User: The target is 7,8-dihydroneopterin aldolase from Flavobacteriales.

Target sequence: MGIIRVSGITVYAYHGCLEEESLIGSEYRVDVSLHCDFSSAAASDKLDETIDYVRVHEIVREQMAVRSKLLEHVGRRIIEATKAEFNMLKQVTVQVAKINPPINGMAREVSIEITG

Starting minibinder: QSAREEARVRAALRQLRRLVEENGSIEGFRGVDVDELADRIIALGPDRLRSFLRNANRAIELLQ

The predicted pose of the binder on its target:
């Protein structure tokens, strides 16, 4: 059992409950941890025996391009899309962070982390 | 809120609208009254105004 991480995925997107957020947007950081048994690939050095992390990056960008009100909702969509495409996945953890969130008070980011 | 920050958000939103119109890339921004949008952002208070200004400037940077 191992972990593949695709970290620091930066995407500009339009999530949020405020109309102003849907018009102006925000920068987001997405981090994905993929739990699977890649012992076969580790022994054989064959790309088709592990998870294509280039494709995982594409899935994240595709899902982030579809607006959600809640970060939890887009986080769930990323988990579902990733697991649907890669049957060997045992568990996926996703962190979605909104940079410079429009809240009262100072915060560099607001984030959620979801495991499925 | 300072008049300077309010003027900056109005300018940024006008520029963002122009870039969106030129690129056709952002749903729903066309036909938006940017002065009304700026007034709404100003009314949300200075912290939210500053966040939206940073994000508007970032969006402008990405579209140029």
């Amino acid at each position: 059992m191992g972990i593949i991480r695709v970290s620091g995925i930066t995407v500009y997107a339009y999530h949020g409950c405020l109309e102003e957020e849907s018009l102006i947007g925000s920068e987001y950081r997405v981090d994905v941890s993929l739990h699977c048994d890649f012992s076969s690939a580790a022994a054989s050095d064959k790309l088709d025996e592990t998870i294509d992390y280039v494709r995982v990056h594409e899935i994240v960008r595709e899902q982030m391009a579809v607006r959600s009100k809640l970060l939890e909702h887009v986080g769930r969509r990323i988990i579902e899309a990733t697991k649907a495409e890669f049957n060997m996945l045992k568990q996926v953890t996703v962190q979605v962070a909104k940079i410079n969130p429009p809240i009262n008070g100072m915060a560099r980011e607001v984030s959620i982390e979801i495991t499925g | 809120q300072s008049a300077r920050e309010e003027a900056r958000v109005r300018a940024a939103l006008r520029q963002l609208r122009r870039l969106v119109e030129e690129n056709g890339s952002i749903e729903g921004f066309r036909g938006v009254d940017v002065d009304e949008l700026a007034d709404r952002i100003i009314a949300l208070g200075p912290d939210r105004l500053r966040s939206f200004l940073r994000n508007a400037n970032r969006a402008i940077e990405l579209l140029q």

Reply: All structures and binding outcomes here are computed predictions, not measurements.

User: Would p.Ile41His/p.Asn55Gln be expected to hurt the binder's grip on the target?

Reply: Yes, predicted binding weakens greatly. In the starting design, binder Ile41 rests against target Glu20, while binder Asn55 hydrogen-bonds to target Tyr12, Ser26 and Asn100. The variant has no reliably modelled placement. A longer glutamine may upset that network, but histidine could also be responsible. The starting design remains the baseline.

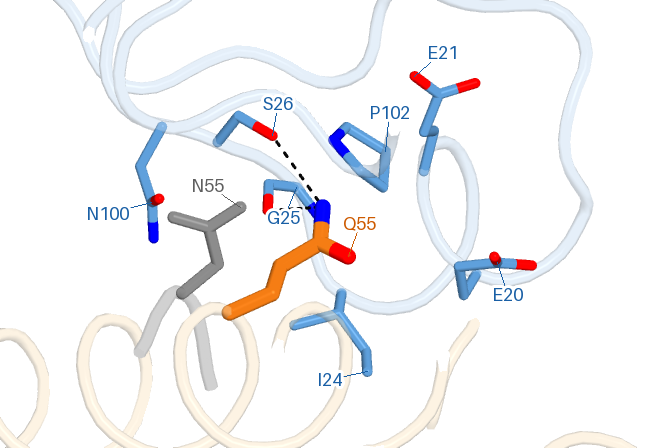
Binder p.Asn55Gln, with the old side chain gray, the new one orange, and target residues including Ser26 and Asn100 blue. Each close-up shows one of several predicted models, with close polar atoms joined by dashes; the text counts only contacts that most of the models share.

User: Assess whether p.Leu37Tyr/p.Ala56Ile is likely to gain or lose affinity.

Reply: It is likely to lose a great deal and is dropped. Binder Tyr37, in helix 2, meets target Glu20 and Leu23 as leucine does, and binder Ile56 presses on target Ile24, which alanine only grazes. Elsewhere, contacts from binder Ile26 to target Tyr14 and binder Arg58 to target Tyr12 disappear, suggesting that the added bulk shifts the fit.

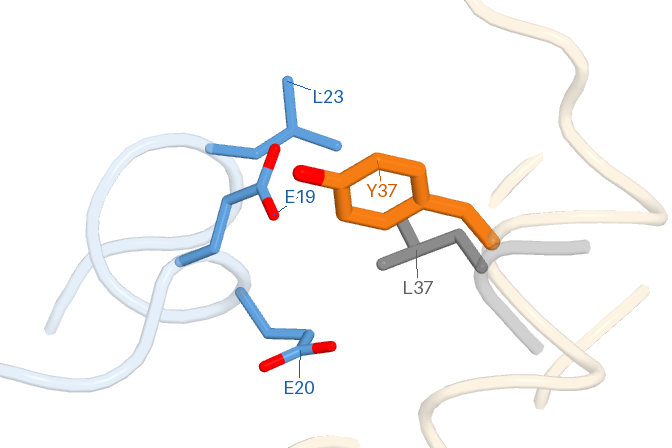
Binder p.Leu37Tyr beside target Glu19, Glu20 and Leu23.

User: Is p.Arg30Ala/p.Arg54Pro predicted to bind more tightly or more loosely than the baseline?

Reply: More loosely in the model, so the baseline stands. Binder loop position 30 has no lasting target contact either way. In helix 3, binder Arg54 lies against target Asn100, which proline hardly reaches, and binder Ser51 loses its hydrogen bond to target Pro101. Proline lacks a backbone amide hydrogen and may distort this helix.

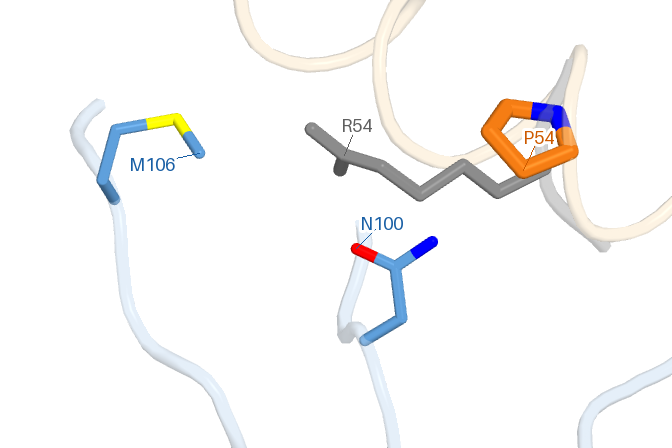
Binder p.Arg54Pro with target Asn100 and Met106.

User: Would p.Glu5Asp/p.Ile60Val be a predicted gain or loss for binding?

Reply: Neither, as computed binding is about the same, and the pair is not kept. Both substitutions shorten binder side chains that make no stable target contact before or after. Binder Leu37 picks up target Ile24, without evident benefit.

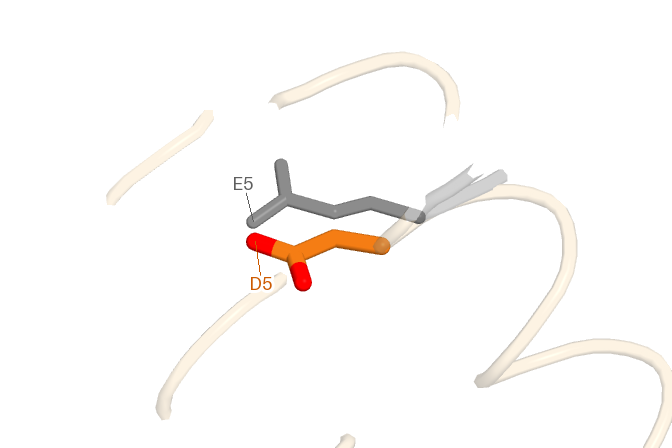
Binder p.Glu5Asp, with no target residue near enough to draw.

User: Should I expect p.Asp47Thr/p.Arg58Ile to boost binding?

Reply: No, expect little change, and the baseline stays. Binder Thr47 still touches target Gly105 but lacks aspartate's hydrogen bond there and its contact with target Asn104. Binder Ile58 keeps arginine's contact with target Tyr12 but cannot form its salt bridge to target Glu27. A new hydrogen bond from binder Arg54 to target Asn100 may partly compensate.

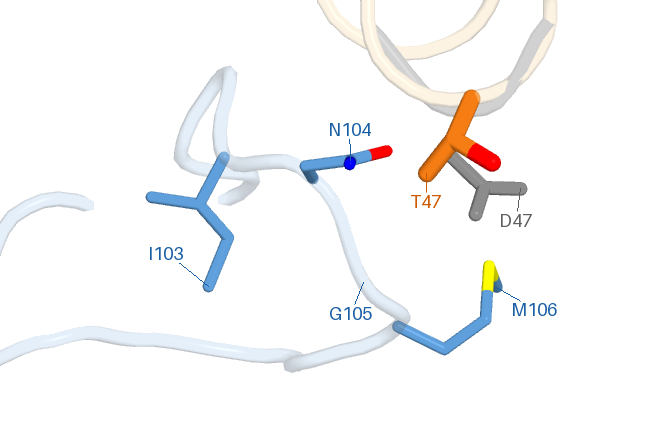
Binder p.Asp47Thr beside the target loop from Ile103 to Met106.

User: Is p.Glu5Asp/p.Ile26Leu a stronger predicted binder than the baseline?

Reply: No, it is modelled as roughly equivalent and is set aside. Binder position 5 again stays out of the interface. At binder loop position 26, leucine meets target Tyr14 as isoleucine does, consistent with their similar size and hydrophobicity.

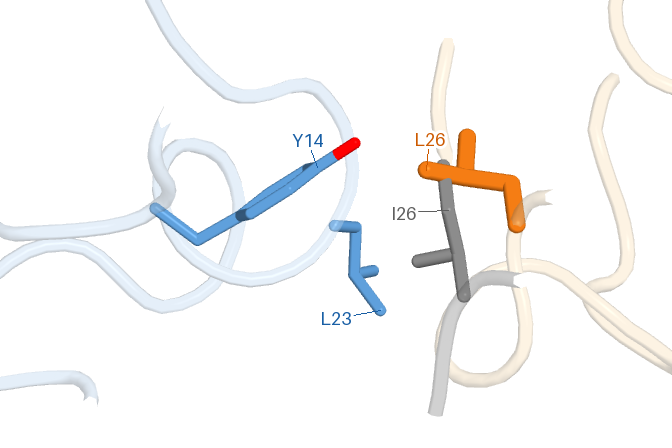
Binder p.Ile26Leu with target Tyr14 and Leu23.

User: Would p.Phe29Met/p.Ile41Val hurt the binder's modelled grip?

Reply: No, predicted binding improves, and this becomes the baseline. Binder Met29 keeps the contact with target Leu23, and binder Val41 the one with target Glu20. Binder Leu37 now reaches target Ile24, binder Leu44 reaches target Glu20, and binder Arg58 shifts its packing from target Tyr12 to Glu27. Slimmer side chains may let helix 2 settle closer, though the trial cannot separate their effects.

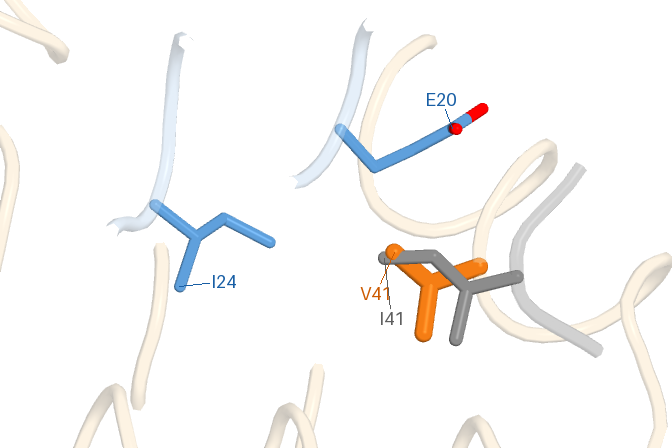
Binder p.Ile41Val with target Glu20 and Ile24.

User: Assess whether p.Leu13Ser/p.Ser51Gly is likely to gain or lose affinity.

Reply: It is likely to lose heavily and is discarded. Binder Leu13, in helix 1, covers target Ile24, a hydrophobic contact that the small, polar serine gives up. Binder Ser51 hydrogen-bonds to the backbone of target Pro101 and lies against Pro102, whereas glycine only brushes target Asn100 and may loosen helix 3. Either loss could matter.

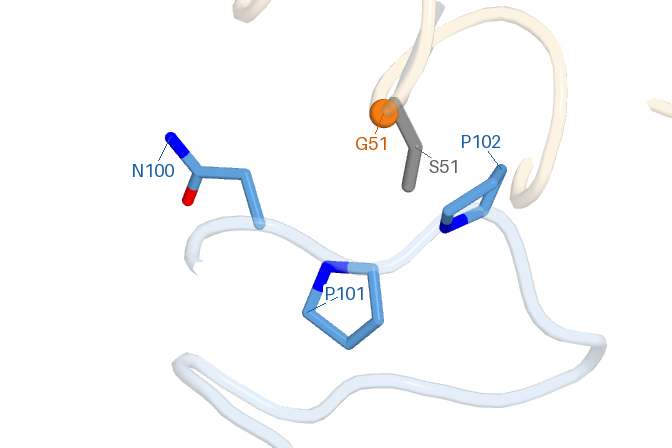
Binder p.Ser51Gly with target Asn100, Pro101 and Pro102.

User: Should p.Ile26Leu/p.Gly28Glu bind more tightly or more loosely in the model?

Reply: More loosely, by prediction, so neither substitution is kept. Binder Ile26 has no persistent contact in this baseline, while Leu26 reaches target Tyr14 and Leu23. Binder Gly28 skims target Tyr14, Ser22 and Leu23, but glutamate skims only Leu23. Since leucine is tolerated in an earlier trial, the binder's loop may need glycine's flexibility.

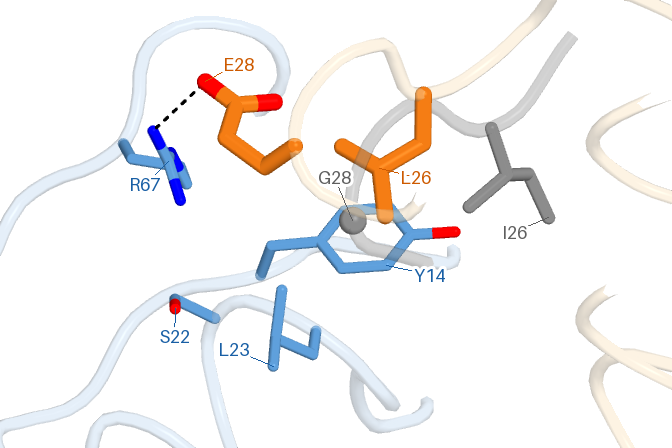
Binder p.Ile26Leu/p.Gly28Glu near target Tyr14, Ser22 and Leu23, with the old binder overlaid on the new pose.

User: Would p.Leu16Tyr/p.Ser51Ala be a computed gain or loss?

Reply: A predicted gain, and both substitutions enter the baseline. Binder Leu16 scarcely reaches target Ile24, whereas tyrosine packs against it and hydrogen-bonds to its backbone and to target Tyr14. Binder Ala51 gives up serine's hydrogen bond to target Pro101 but stays against Pro102. Tyrosine's reach and alanine's preference for helices may both contribute.

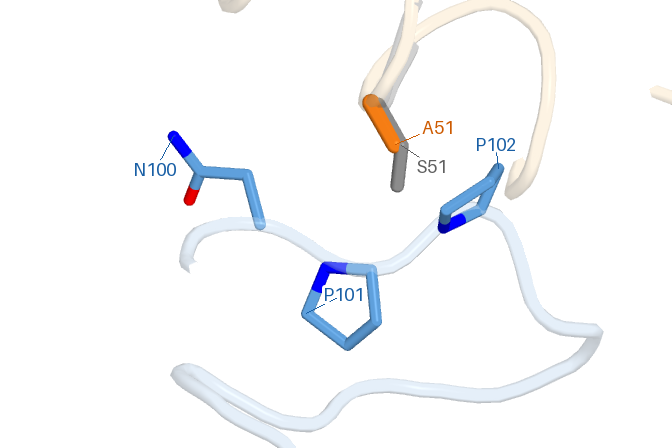
Binder p.Ser51Ala with target Asn100, Pro101 and Pro102.

User: Should I expect p.Tyr16Leu/p.Phe52Tyr to boost binding?

Reply: No, expect a steep decline, leaving the baseline unchanged. Returning binder position 16 to leucine removes the hydrogen bonds to target Tyr14 and Ile24. Binder Tyr52 sits among target Glu20, Glu21, Ile24 and Pro102 as phenylalanine does, but gains no hydrogen bond to the target. Burying its hydroxyl may add to the cost.

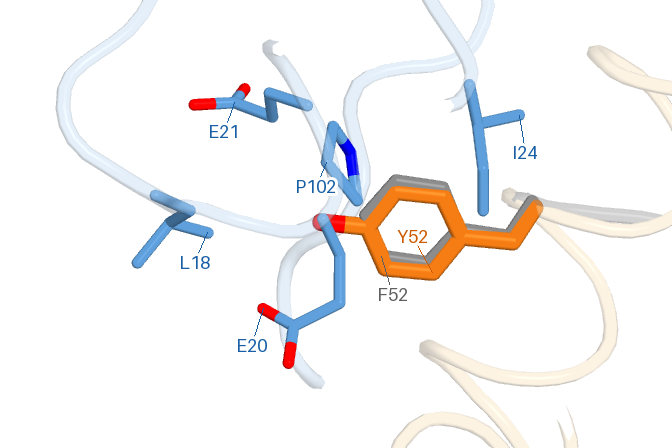
Binder p.Phe52Tyr among target Leu18, Glu20, Glu21, Ile24 and Pro102.

User: Is p.Arg40Ala/p.Phe52Tyr a stronger predicted binder than the baseline?

Reply: No, it is predicted to be weaker and is not adopted. Binder Arg40 forms salt bridges with target Glu19 and Glu20, which alanine cannot replace. Binder Tyr52 keeps the ring's contacts and this time hydrogen-bonds to the backbone of target Glu21. Lost charge pairing is a plausible cause, though tyrosine appears in both this decline and the previous one.

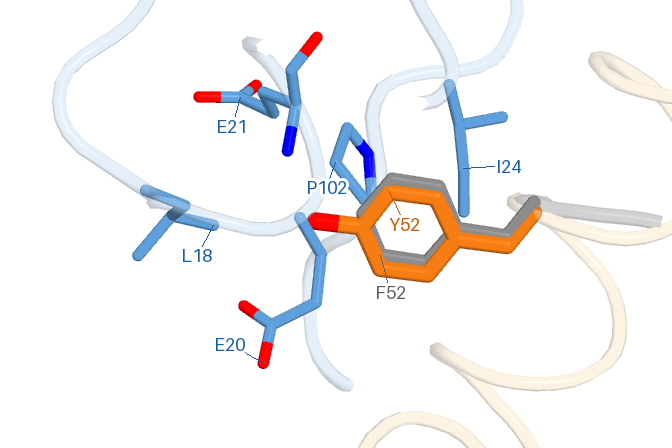
Binder p.Phe52Tyr with target residues including Glu20, Glu21 and Pro102.

User: Would p.Arg48Glu/p.Ala56Arg be expected to hurt the binder's grip?

Reply: Yes, predicted binding falls sharply, and the baseline holds. Binder Arg48 lies along target Pro102 and Ile103, hydrogen-bonding to the Pro102 backbone, while binder Ala56 lightly touches target Tyr12 and Ile24. The variant yields no dependable bound structure, so contacts cannot settle the cause. Charge reversal at 48 and crowding at 56 are both candidates.

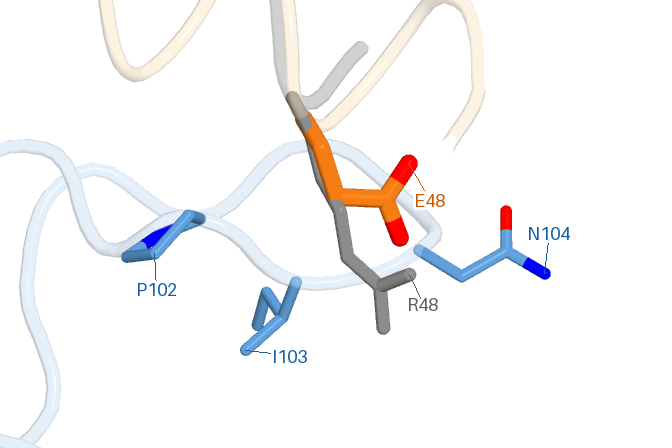
Binder p.Arg48Glu with target Pro102, Ile103 and Asn104.

User: Assess whether p.Met29Phe/p.Leu44Met is likely to gain or lose affinity.

Reply: Likely neither, as predicted affinity holds, and the pair is left out. Binder Met29 packs against target Leu23 and Ile24 and makes a main-chain hydrogen bond with Leu23, while phenylalanine only grazes Leu23. Binder Met44 meets target Glu20 as leucine does. The substitutions could be individually harmless or could offset each other.

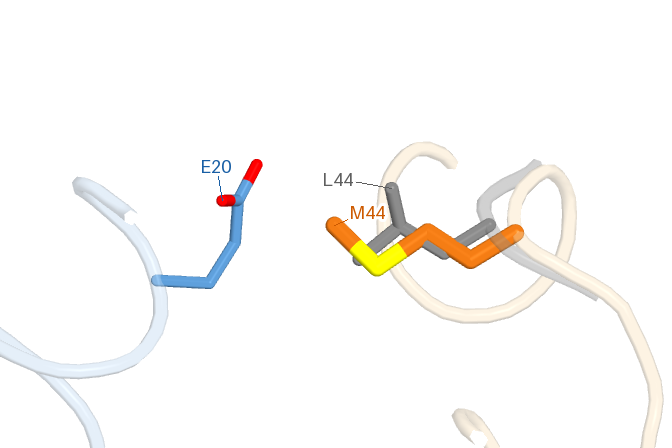
Binder p.Leu44Met beside target Glu20.

User: Is p.Leu44Asn/p.Arg48Asp predicted to bind more tightly or more loosely?

Reply: Neither, as it binds about as well in the model, so the baseline stays. Binder Asn44 trades packing against target Glu20 for a hydrogen bond. Binder Asp48 still touches target Pro102, but hydrogen-bonds to the backbone of target Ile103 and Asn104 instead. Negative charge at 48 is therefore unlikely, by itself, to explain the earlier result with glutamate.

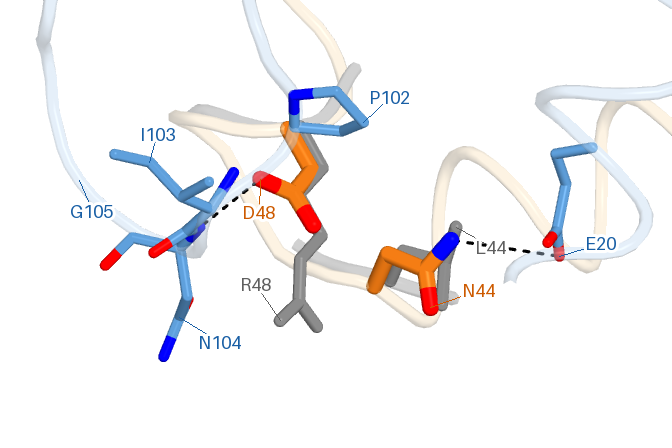
Binder p.Leu44Asn/p.Arg48Asp with target Glu20 and the loop from Pro102 to Gly105.

User: Would p.Tyr16Glu/p.Ala51Leu be a predicted gain or loss?

Reply: A predicted loss, and it is not carried forward. Binder Glu16 still touches target Ile24 but lacks tyrosine's hydrogen bonds. Binder Leu51 keeps alanine's contact with target Pro102, yet binder Asp47 lets go of target Gly105, perhaps because of the added bulk nearby. New contacts from binder Glu27 to target Tyr14 and Arg67 apparently do not compensate.

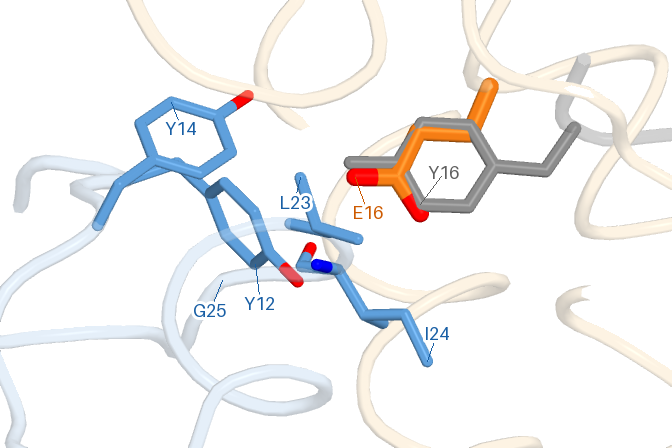
Binder p.Tyr16Glu with target residues including Tyr12, Tyr14 and Ile24.

User: Should I expect p.Arg30Ala/p.Leu44Met to boost binding?

Reply: Yes, a boost is predicted, and this becomes the baseline. Binder position 30 still has no lasting contact, and binder Met44 takes leucine's place against target Glu20. Binder Arg58 regains target Tyr12, while binder Ile26 loses target Tyr14. The same shifts accompany the neutral p.Met29Phe/p.Leu44Met, so they do not explain the gain, and neither substitution can be credited alone.

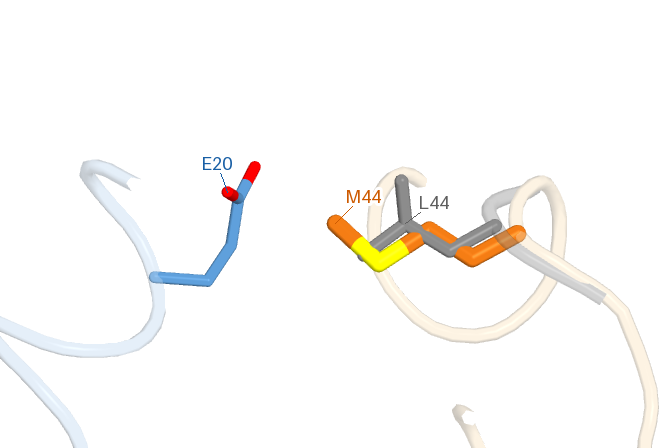
Binder p.Leu44Met next to target Glu20.

User: Which design is best overall?

Reply: The one carrying p.Leu16Tyr/p.Phe29Met/p.Arg30Ala/p.Ile41Val/p.Leu44Met/p.Ser51Ala. It is predicted to bind far better than the starting design, with a confidently modelled interface.

Final sequence: QSAREEARVRAALRQYRRLVEENGSIEGMAGVDVDELADRVIAMGPDRLRAFLRNANRAIELLQ

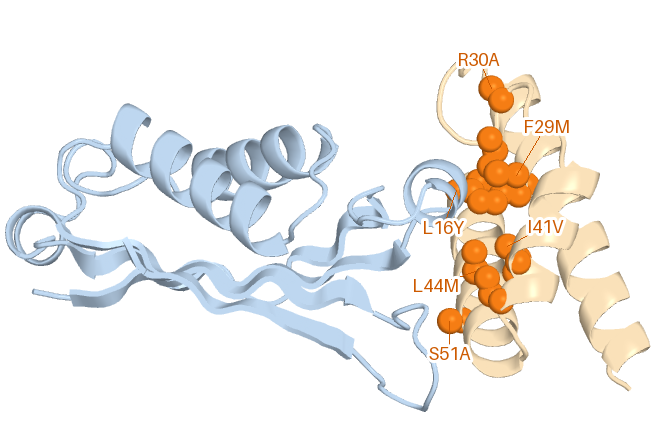
The final complex, with the target pale blue, the binder pale orange, and side chains that differ from the start as orange spheres.

User: What does this target want from a binder?

Reply: The predictions favor hydrophobic cover for target Leu23 and Ile24, supplied by binder Leu13, Met29, Val32 and Leu37, with binder Tyr16 adding both packing and hydrogen bonds. Target Glu19 and Glu20 suit a positive partner, binder Arg40, with binder Met44 alongside and a compact valine at 41.

In helix 3, they favor binder Phe52 as a nonpolar ring between the target's helix and Pro102, a small alanine at 51, and asparagine at 55 for hydrogen bonding. Binder Arg58, Ala59 and Leu62 cover target Tyr12. Binder positions 44, 47, 48 and 58 tolerate some changes in chemistry.

Because the substitutions come in pairs, the cautions are inferences. On the binder, the predictions argue against proline or glycine in helix 3, added bulk at 37, 51 or 56, tyrosine at 52, glutamate at 28, and histidine at 41 combined with glutamine at 55. They also disfavor giving up the contacts of binder Leu13, Tyr16 or Arg40.